Binder design notes: a 69-residue minibinder against an actinomycete transposase family protein

The target was a transposase family protein from Actinomycetes, and the sequence used may be only one domain of it. The binder was a small helical protein of 69 residues. Mutations were tried one candidate at a time, each made on the best design so far, called the parent sequence here. Every structure and every binding outcome on this page was computed from models; none was measured.

Target sequence: MIVDGFLAPTGERTGVVGMYSGKRHQVGFNVQAVADLAGRLIDTGLPVPGARHDSKALAESGIADRWASHLRPGGPGMLADLGYLGTATITGTRKPPGRQLTDVQRACNTAINRLRAAIERCIAHLTNWKVLDTGWRGPLTDFPEVLRTVTGLEIYRTWGRTSSE

Starting design: MSRKEMKKEYGAVLLRLLKKIDRDKSAYDALRMMFGDKVFRKIRRKFRKGNYKTPEAVFAMVIEVLDEQ

Folding the sequences together gives this model.
Amino acid sequence: MIVDGFLAPTGERTGVVGMYSGKRHQVGFNVQAVADLAGRLIDTGLPVPGARHDSKALAESGIADRWASHLRPGGPGMLADLGYLGTATITGTRKPPGRQLTDVQRACNTAINRLRAAIERCIAHLTNWKVLDTGWRGPLTDFPEVLRTVTGLEIYRTWGRTSSE
Amino acid sequence: MSRKEMKKEYGAVLLRLLKKIDRDKSAYDALRMMFGDKVFRKIRRKFRKGNYKTPEAVFAMVIEVLDEQ
């Protein structure tokens, strides 16, 4: 499995704090997406405020609990980028201060990044939905149901064309 | 979640929203923003003309419209 986050824009909301993502320079929800190695959507978490870092959003979205079997030692594993350091995800190695990565570490980082590339296709398909791209302009409390519905439609269409899994 | 359960669960959400789009601006806007104007108008037209009374029937109709894109 692969996990990554994206921002679902909402626009400015008077009196609501924590929605601005410094990473994405936009106001919205941090959405945690899970895909297989082929880039097929498996799941999305509960949306969390856009200011949440991916390492915190993994737990707060409920993805960590739902996919605990993939995060536990001896499980199949969940690949993530370096923004997930400190979680139970499989990340590459961050370059230490004042040192180079070893050839083995560099090769592992390259291999992990090639496997993770499939999540970008998954997120691209999700963001073809206008509500996840141009943004949600309705009440914030309604967005979780909208996200869950779009997720379900996208999963059904993707897996409906294949008989596996 | 099984494919059968997906049809029921998400079809129920879609059916609930579609039943009240004429009297609830939030439901209208949610569906319009979810699908965009072109797809939403097609879904709305099919829902009005057809006899879509179950979650599964609504879900199948919505998937059909999306696949026509």

The starting design was modelled against a target surface made mostly of helical residues, from T141 to G160, with a neighboring loop from G135 to P139 and two further residues, W129 and V131. Three binder helices made the contacts. In helix 1, M6 lay against the target's G152, I155 and Y156, while R3 and K7 each packed on Y156 and hydrogen-bonded to it. Further along, Y10 covered R148, T149 and G152, L14 sat on T149, and V13 rested on E145. Two charge pairs flanked this stretch: binder E9 with target R148, and binder R16 with target E145. Helix 2 brought A30 and M33 to W136, placed M34 and F35 in a greasy area around W129, V146, V150 and L153, and hydrogen-bonded to D142 through S26. In helix 4, F59 and I63 packed on L153 and Y156, L66 covered W129 and R157, and D67 paired with R157.

The first candidate carried R3→M, near the start of helix 1. R3→M likely disfavored complex formation, by a plain margin in the prediction. In the parent sequence, R3 packed on the target's Y156 and hydrogen-bonded to it. Methionine could still offer a greasy surface, but its side chain has no charge and cannot donate a hydrogen bond, which may be why the change was unfavorable. The model did not settle on a reliable placement for the variant, so its new contacts are unknown. R3 was kept.

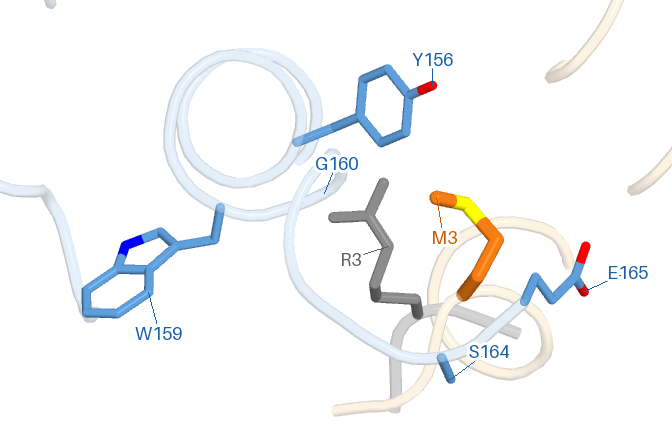
Close-up of R3→M, with the old side chain in gray, the new one in orange, and the target's Y156, W159, G160, S164 and E165 in blue. Throughout, dashed lines are the polar contacts of just the one model drawn; the text counts only contacts that most of the models share.

The next candidate carried V13→N, in the middle of helix 1. For the binder with V13→N, association with the target was predicted to be disfavored relative to the parent sequence. V13 had packed on the target's E145. Asparagine is close to valine in size but polar, so the loss of a nonpolar side chain is a plausible cause. No dependable pose came out for the variant, and valine stayed.

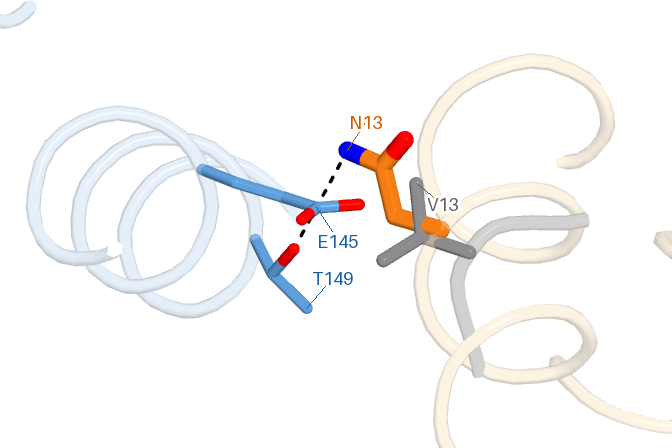
Close-up of V13→N with the target's E145 and T149.

K4→E came next, reversing a charge near the start of helix 1. One would expect the K4→E variant, compared with the parent sequence, to bind the target more tightly, again by a plain margin. Neither the lysine nor the glutamate held a steady contact with the target, so the contacts do not explain the gain. E4 was carried forward.

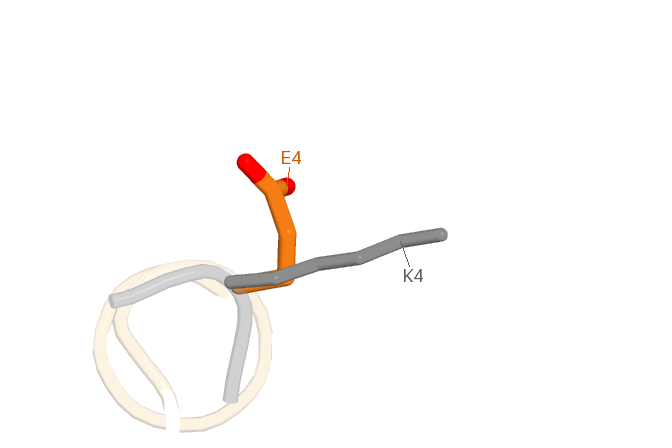
Close-up of K4→E, where no target residue is close enough to be drawn.

The following candidate carried S26→R, in helix 2. Summary for S26→R: a large predicted improvement. By this point S26 only grazed the target's P139 and D142. In its place, R26 packed on P139 and formed a salt bridge with D142. A long, positively charged side chain probably suits this spot because it can reach the acidic D142, which the short serine met only weakly. Elsewhere, V62 in helix 4 gained packing on L153. R26 joined E4 in the parent sequence.

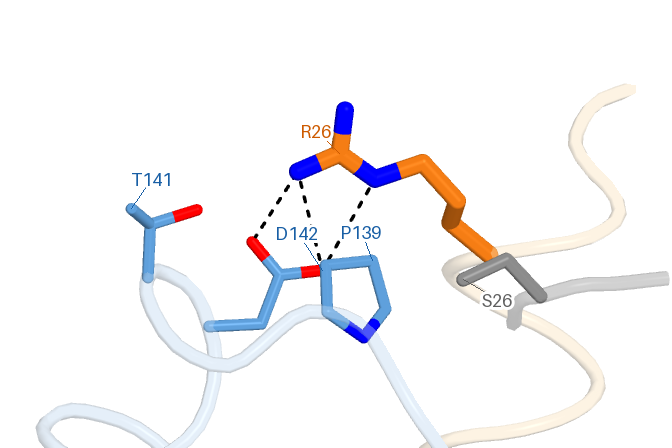
Close-up of S26→R with the target's P139, T141 and D142.

F59→W was then tried in helix 4, exchanging one aromatic side chain for a larger one. F59→W likely disfavored complex formation, and strongly so. F59 had packed on the target's L153 and Y156. Tryptophan is also aromatic and largely nonpolar, so its extra bulk may be what this site could not take. The model gave no trustworthy placement that would test the idea. F59 was kept.

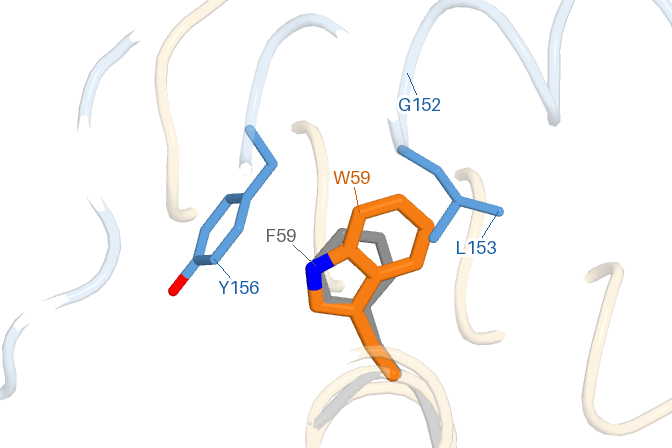
Close-up of F59→W, with the variant laid onto the earlier design's pose, beside the target's G152, L153 and Y156.

The next candidate joined two mutations, R16→L + F59→L, one in helix 1 and one in helix 4. For the binder carrying both, association with the target was predicted to be far less favorable than for the parent sequence. R16 had formed a salt bridge with the target's E145, and F59 had packed on L153 and Y156. Leucine cannot carry the charge of arginine, and it is smaller than phenylalanine and not aromatic. Either loss could matter, but the pair was tested together, so neither can be blamed alone. With no clear pose for the variant, both original residues stayed.

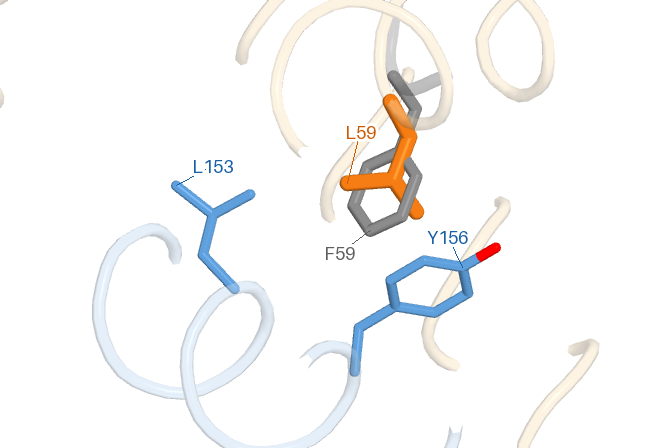
Close-up of F59→L with the target's L153 and Y156.

L14→M followed, in helix 1, swapping one nonpolar side chain for another. One would expect the L14→M variant, compared with the parent sequence, to bind the target much more weakly. L14 had packed on the target's T149. Since methionine is also nonpolar, polarity is an unlikely cause; the longer, unbranched side chain may fill the space less well. The modelled pose was too uncertain to show what replaced the old contact. L14 stayed.

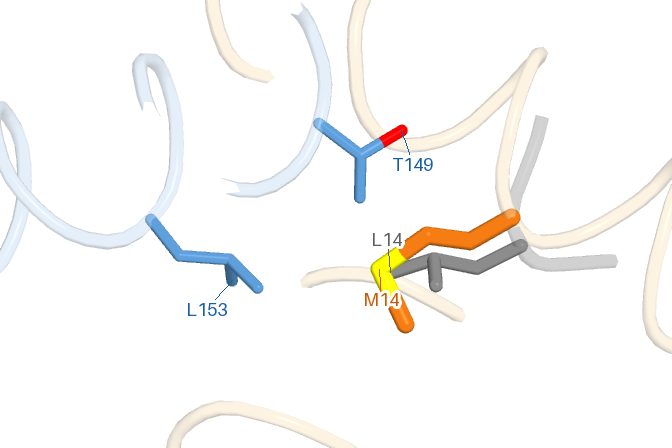
Close-up of L14→M with the target's T149 and L153.

Another double candidate combined Y10→H in helix 1 with A60→D in helix 4. Summary for Y10→H + A60→D: a predicted improvement, plain rather than large. H10 packed on the same target residues as Y10 had, namely R148, T149 and G152. Neither A60 nor D60 had a steady target contact. The contacts therefore do not account for the gain, and the two mutations cannot be separated. Both were carried forward.

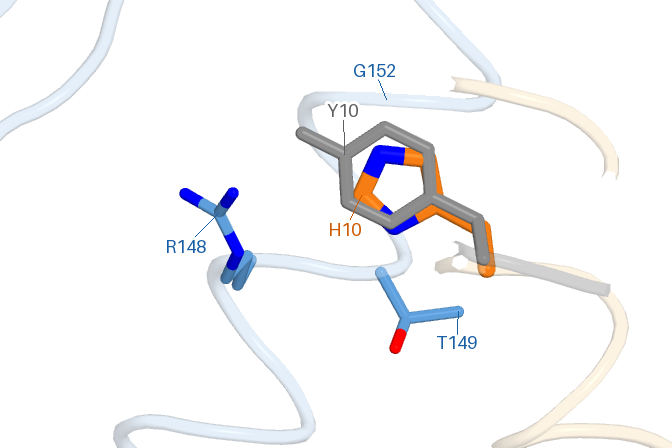
Close-up of Y10→H with the target's R148, T149 and G152.

L14→F put a larger, aromatic side chain at a helix 1 position that had packed on the target's T149. L14→F likely disfavored complex formation by a large margin. Phenylalanine is nonpolar like leucine, so its greater size and different shape are the likelier problem. As no reliable placement was found, that remains an inference. L14 was retained.

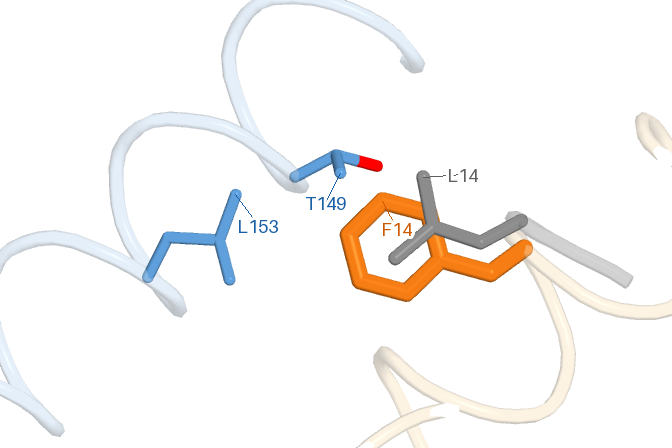
Close-up of L14→F with the target's T149 and L153.

The next candidate paired K7→A in helix 1 with M33→I in helix 2. For the binder carrying K7→A + M33→I, the predicted association was strongly disfavored relative to the parent sequence. K7 had packed on the target's Y156, and M33 on V131, W136 and R137. Alanine is much shorter than lysine, so lost coverage of Y156 may have contributed. Isoleucine remains nonpolar but is branched where methionine is flexible. The model gave no firm pose, and the pair does not show which change did the harm. Neither was kept.

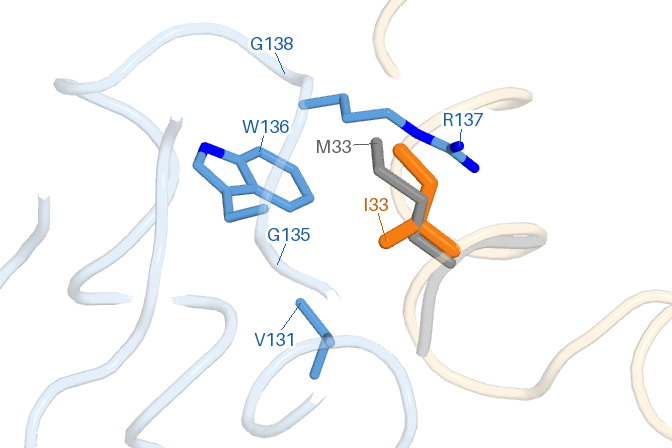
Close-up of M33→I with the target's V131, G135, W136, R137 and G138.

V13→A + R26→N came next, shortening one side chain in helix 1 and another in helix 2. One would expect this variant, compared with the parent sequence, to bind the target far more weakly. A13 still packed on E145 and also touched R148. N26 kept its packing on P139 and reached G138, but the salt bridge with D142 was gone, as expected for an uncharged side chain. The whole binder also shifted: R3 lost its contacts with Y156, and M6 lost G152. New contacts appeared, including a salt bridge from E9 to the target's R66, packing of H10 on T151, and a hydrogen bond from L14's backbone to T149. The lost charge pair may have weighed most, but the two mutations were not separated. V13 and R26 stayed.

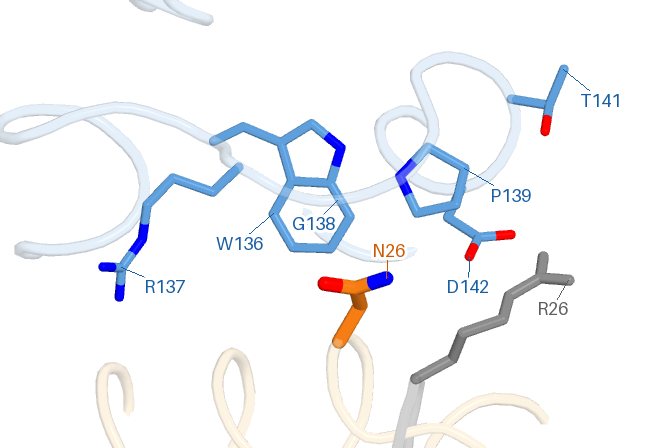
Close-up of R26→N with the target's W136, R137, G138, P139, T141 and D142.

E9→K reversed a charge in helix 1, facing the target's R148. Summary for E9→K: a neutral change, as predicted. E9 had packed on R148 and formed a salt bridge with it, while K9 had no steady contact, as might be expected between two positive charges. Elsewhere, D67 gained a salt bridge with the target's R161, which may have offset the loss. The parent sequence kept E9.

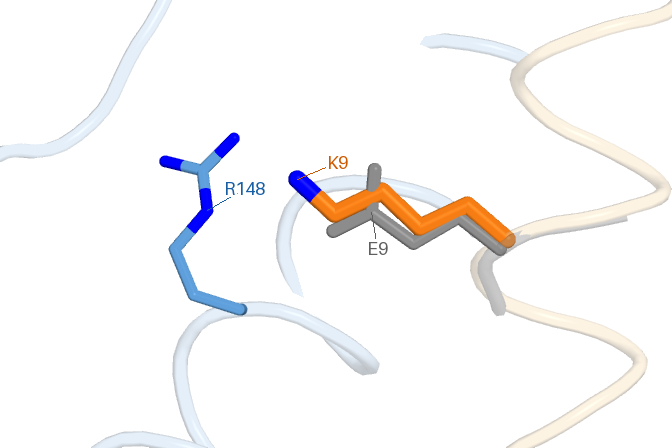
Close-up of E9→K with the target's R148.

M1→D changed the first residue, in the loop ahead of helix 1. M1→D likely left complex formation unaffected. M1 had made only marginal contact with the target's R148, and D1 had no steady contact, so little was at stake there. The mutation was not carried forward.

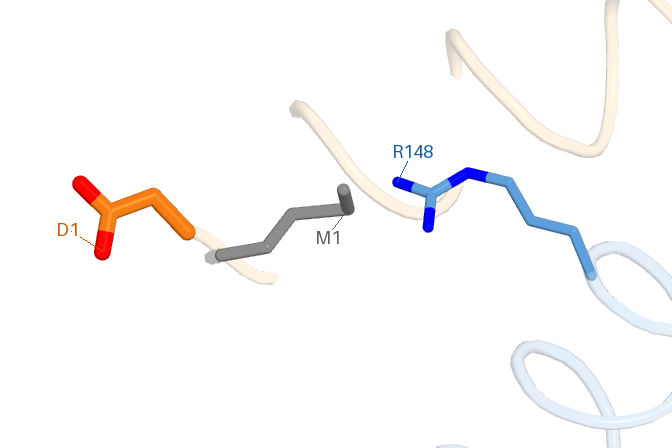
Close-up of M1→D with the target's R148.

M33→Q put a polar side chain of similar length in helix 2. For the binder carrying M33→Q, the predicted association with the target was on par with the parent sequence. Q33 kept the packing on W136 and R137 but lost V131, and its side chain gained a hydrogen bond to the backbone of R137. That polar contact may have made up for the lost packing. M33 stayed in the parent sequence.

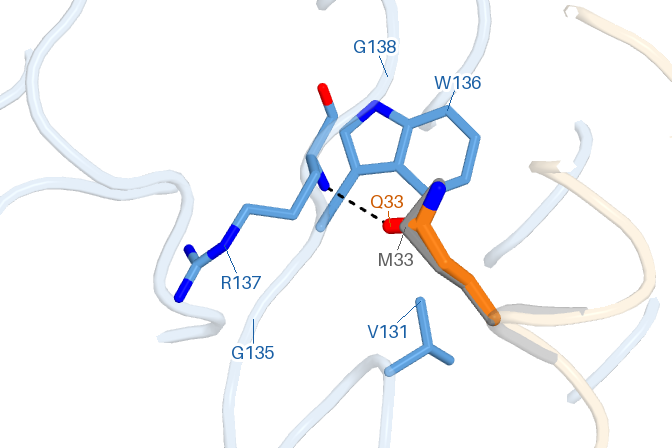
Close-up of M33→Q with the target's V131, G135, W136, R137 and G138.

F59→Y added a single hydroxyl group to the phenylalanine in helix 4. One would expect the F59→Y variant, compared with the parent sequence, to bind the target much more weakly. F59 had packed on L153 and Y156. Tyrosine keeps the aromatic ring, so the added polar group may be poorly tolerated in these surroundings, although the model offered no dependable pose to confirm it. F59 was kept.

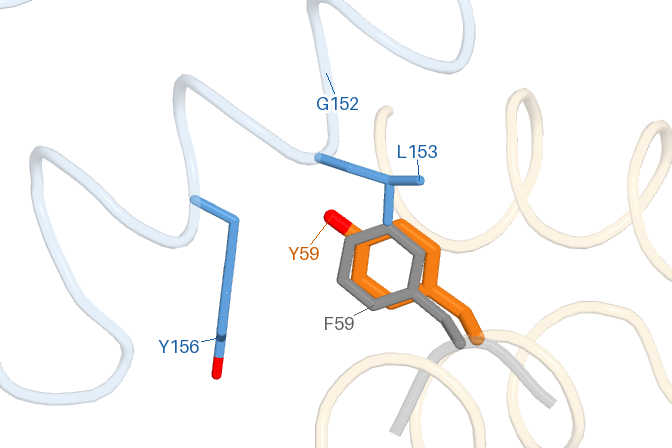
Close-up of F59→Y with the target's G152, L153 and Y156.

F59→Q replaced the same ring with a polar, non-aromatic side chain. Summary for F59→Q: a predicted setback, of plain size. Q59 still packed on L153 but lost Y156, while L14 gained packing on L153. Losing the nonpolar ring probably cost more than that new contact returned. The parent sequence was left unchanged.

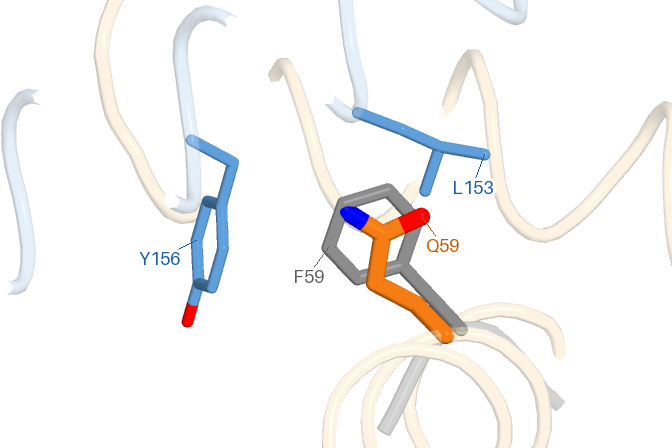
Close-up of F59→Q with the target's L153 and Y156.

The run ended there. The best design carried K4→E, S26→R, Y10→H and A60→D, and was predicted to bind far better than the starting design, with a confident modelled interface.

Final design: MSREEMKKEHGAVLLRLLKKIDRDKRAYDALRMMFGDKVFRKIRRKFRKGNYKTPEAVFDMVIEVLDEQ

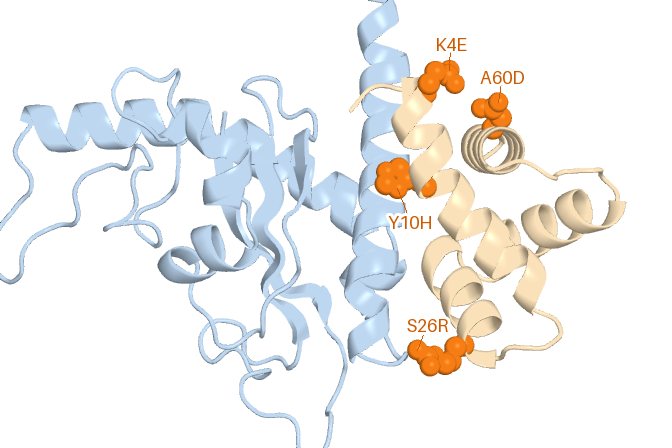
The whole final complex, with the target in pale blue, the binder in pale orange, and the side chains that differ from the start shown as orange spheres.

Taken together, the predictions favor a binder that covers the target's L153 and Y156 with a nonpolar aromatic side chain. Phenylalanine at position 59 did this best: tryptophan, tyrosine and glutamine were each predicted to be worse, and leucine fared badly too, though only alongside R16→L. Over T149, position 14 favored leucine, and neither methionine nor phenylalanine could replace it, so being nonpolar was not enough. Next to E145, valine at position 13 was preferred to asparagine; alanine was tried only with R26→N, so its own effect is unknown. At D142, the predictions favor a long, positively charged side chain, as S26→R showed most clearly. Arginine at position 3 suited Y156 better than methionine did. Near W136 and R137, position 33 accepted either methionine or glutamine, while isoleucine remains unresolved because it came with K7→A. The charge pair between E9 and R148 looked dispensable, and position 1 mattered little. The gains from K4→E and from Y10→H + A60→D are worth keeping, but the contacts do not explain them, so they make poor general rules. The main things to avoid are resizing or adding polarity at position 59, reshaping position 14, and giving up the positive charge opposite D142.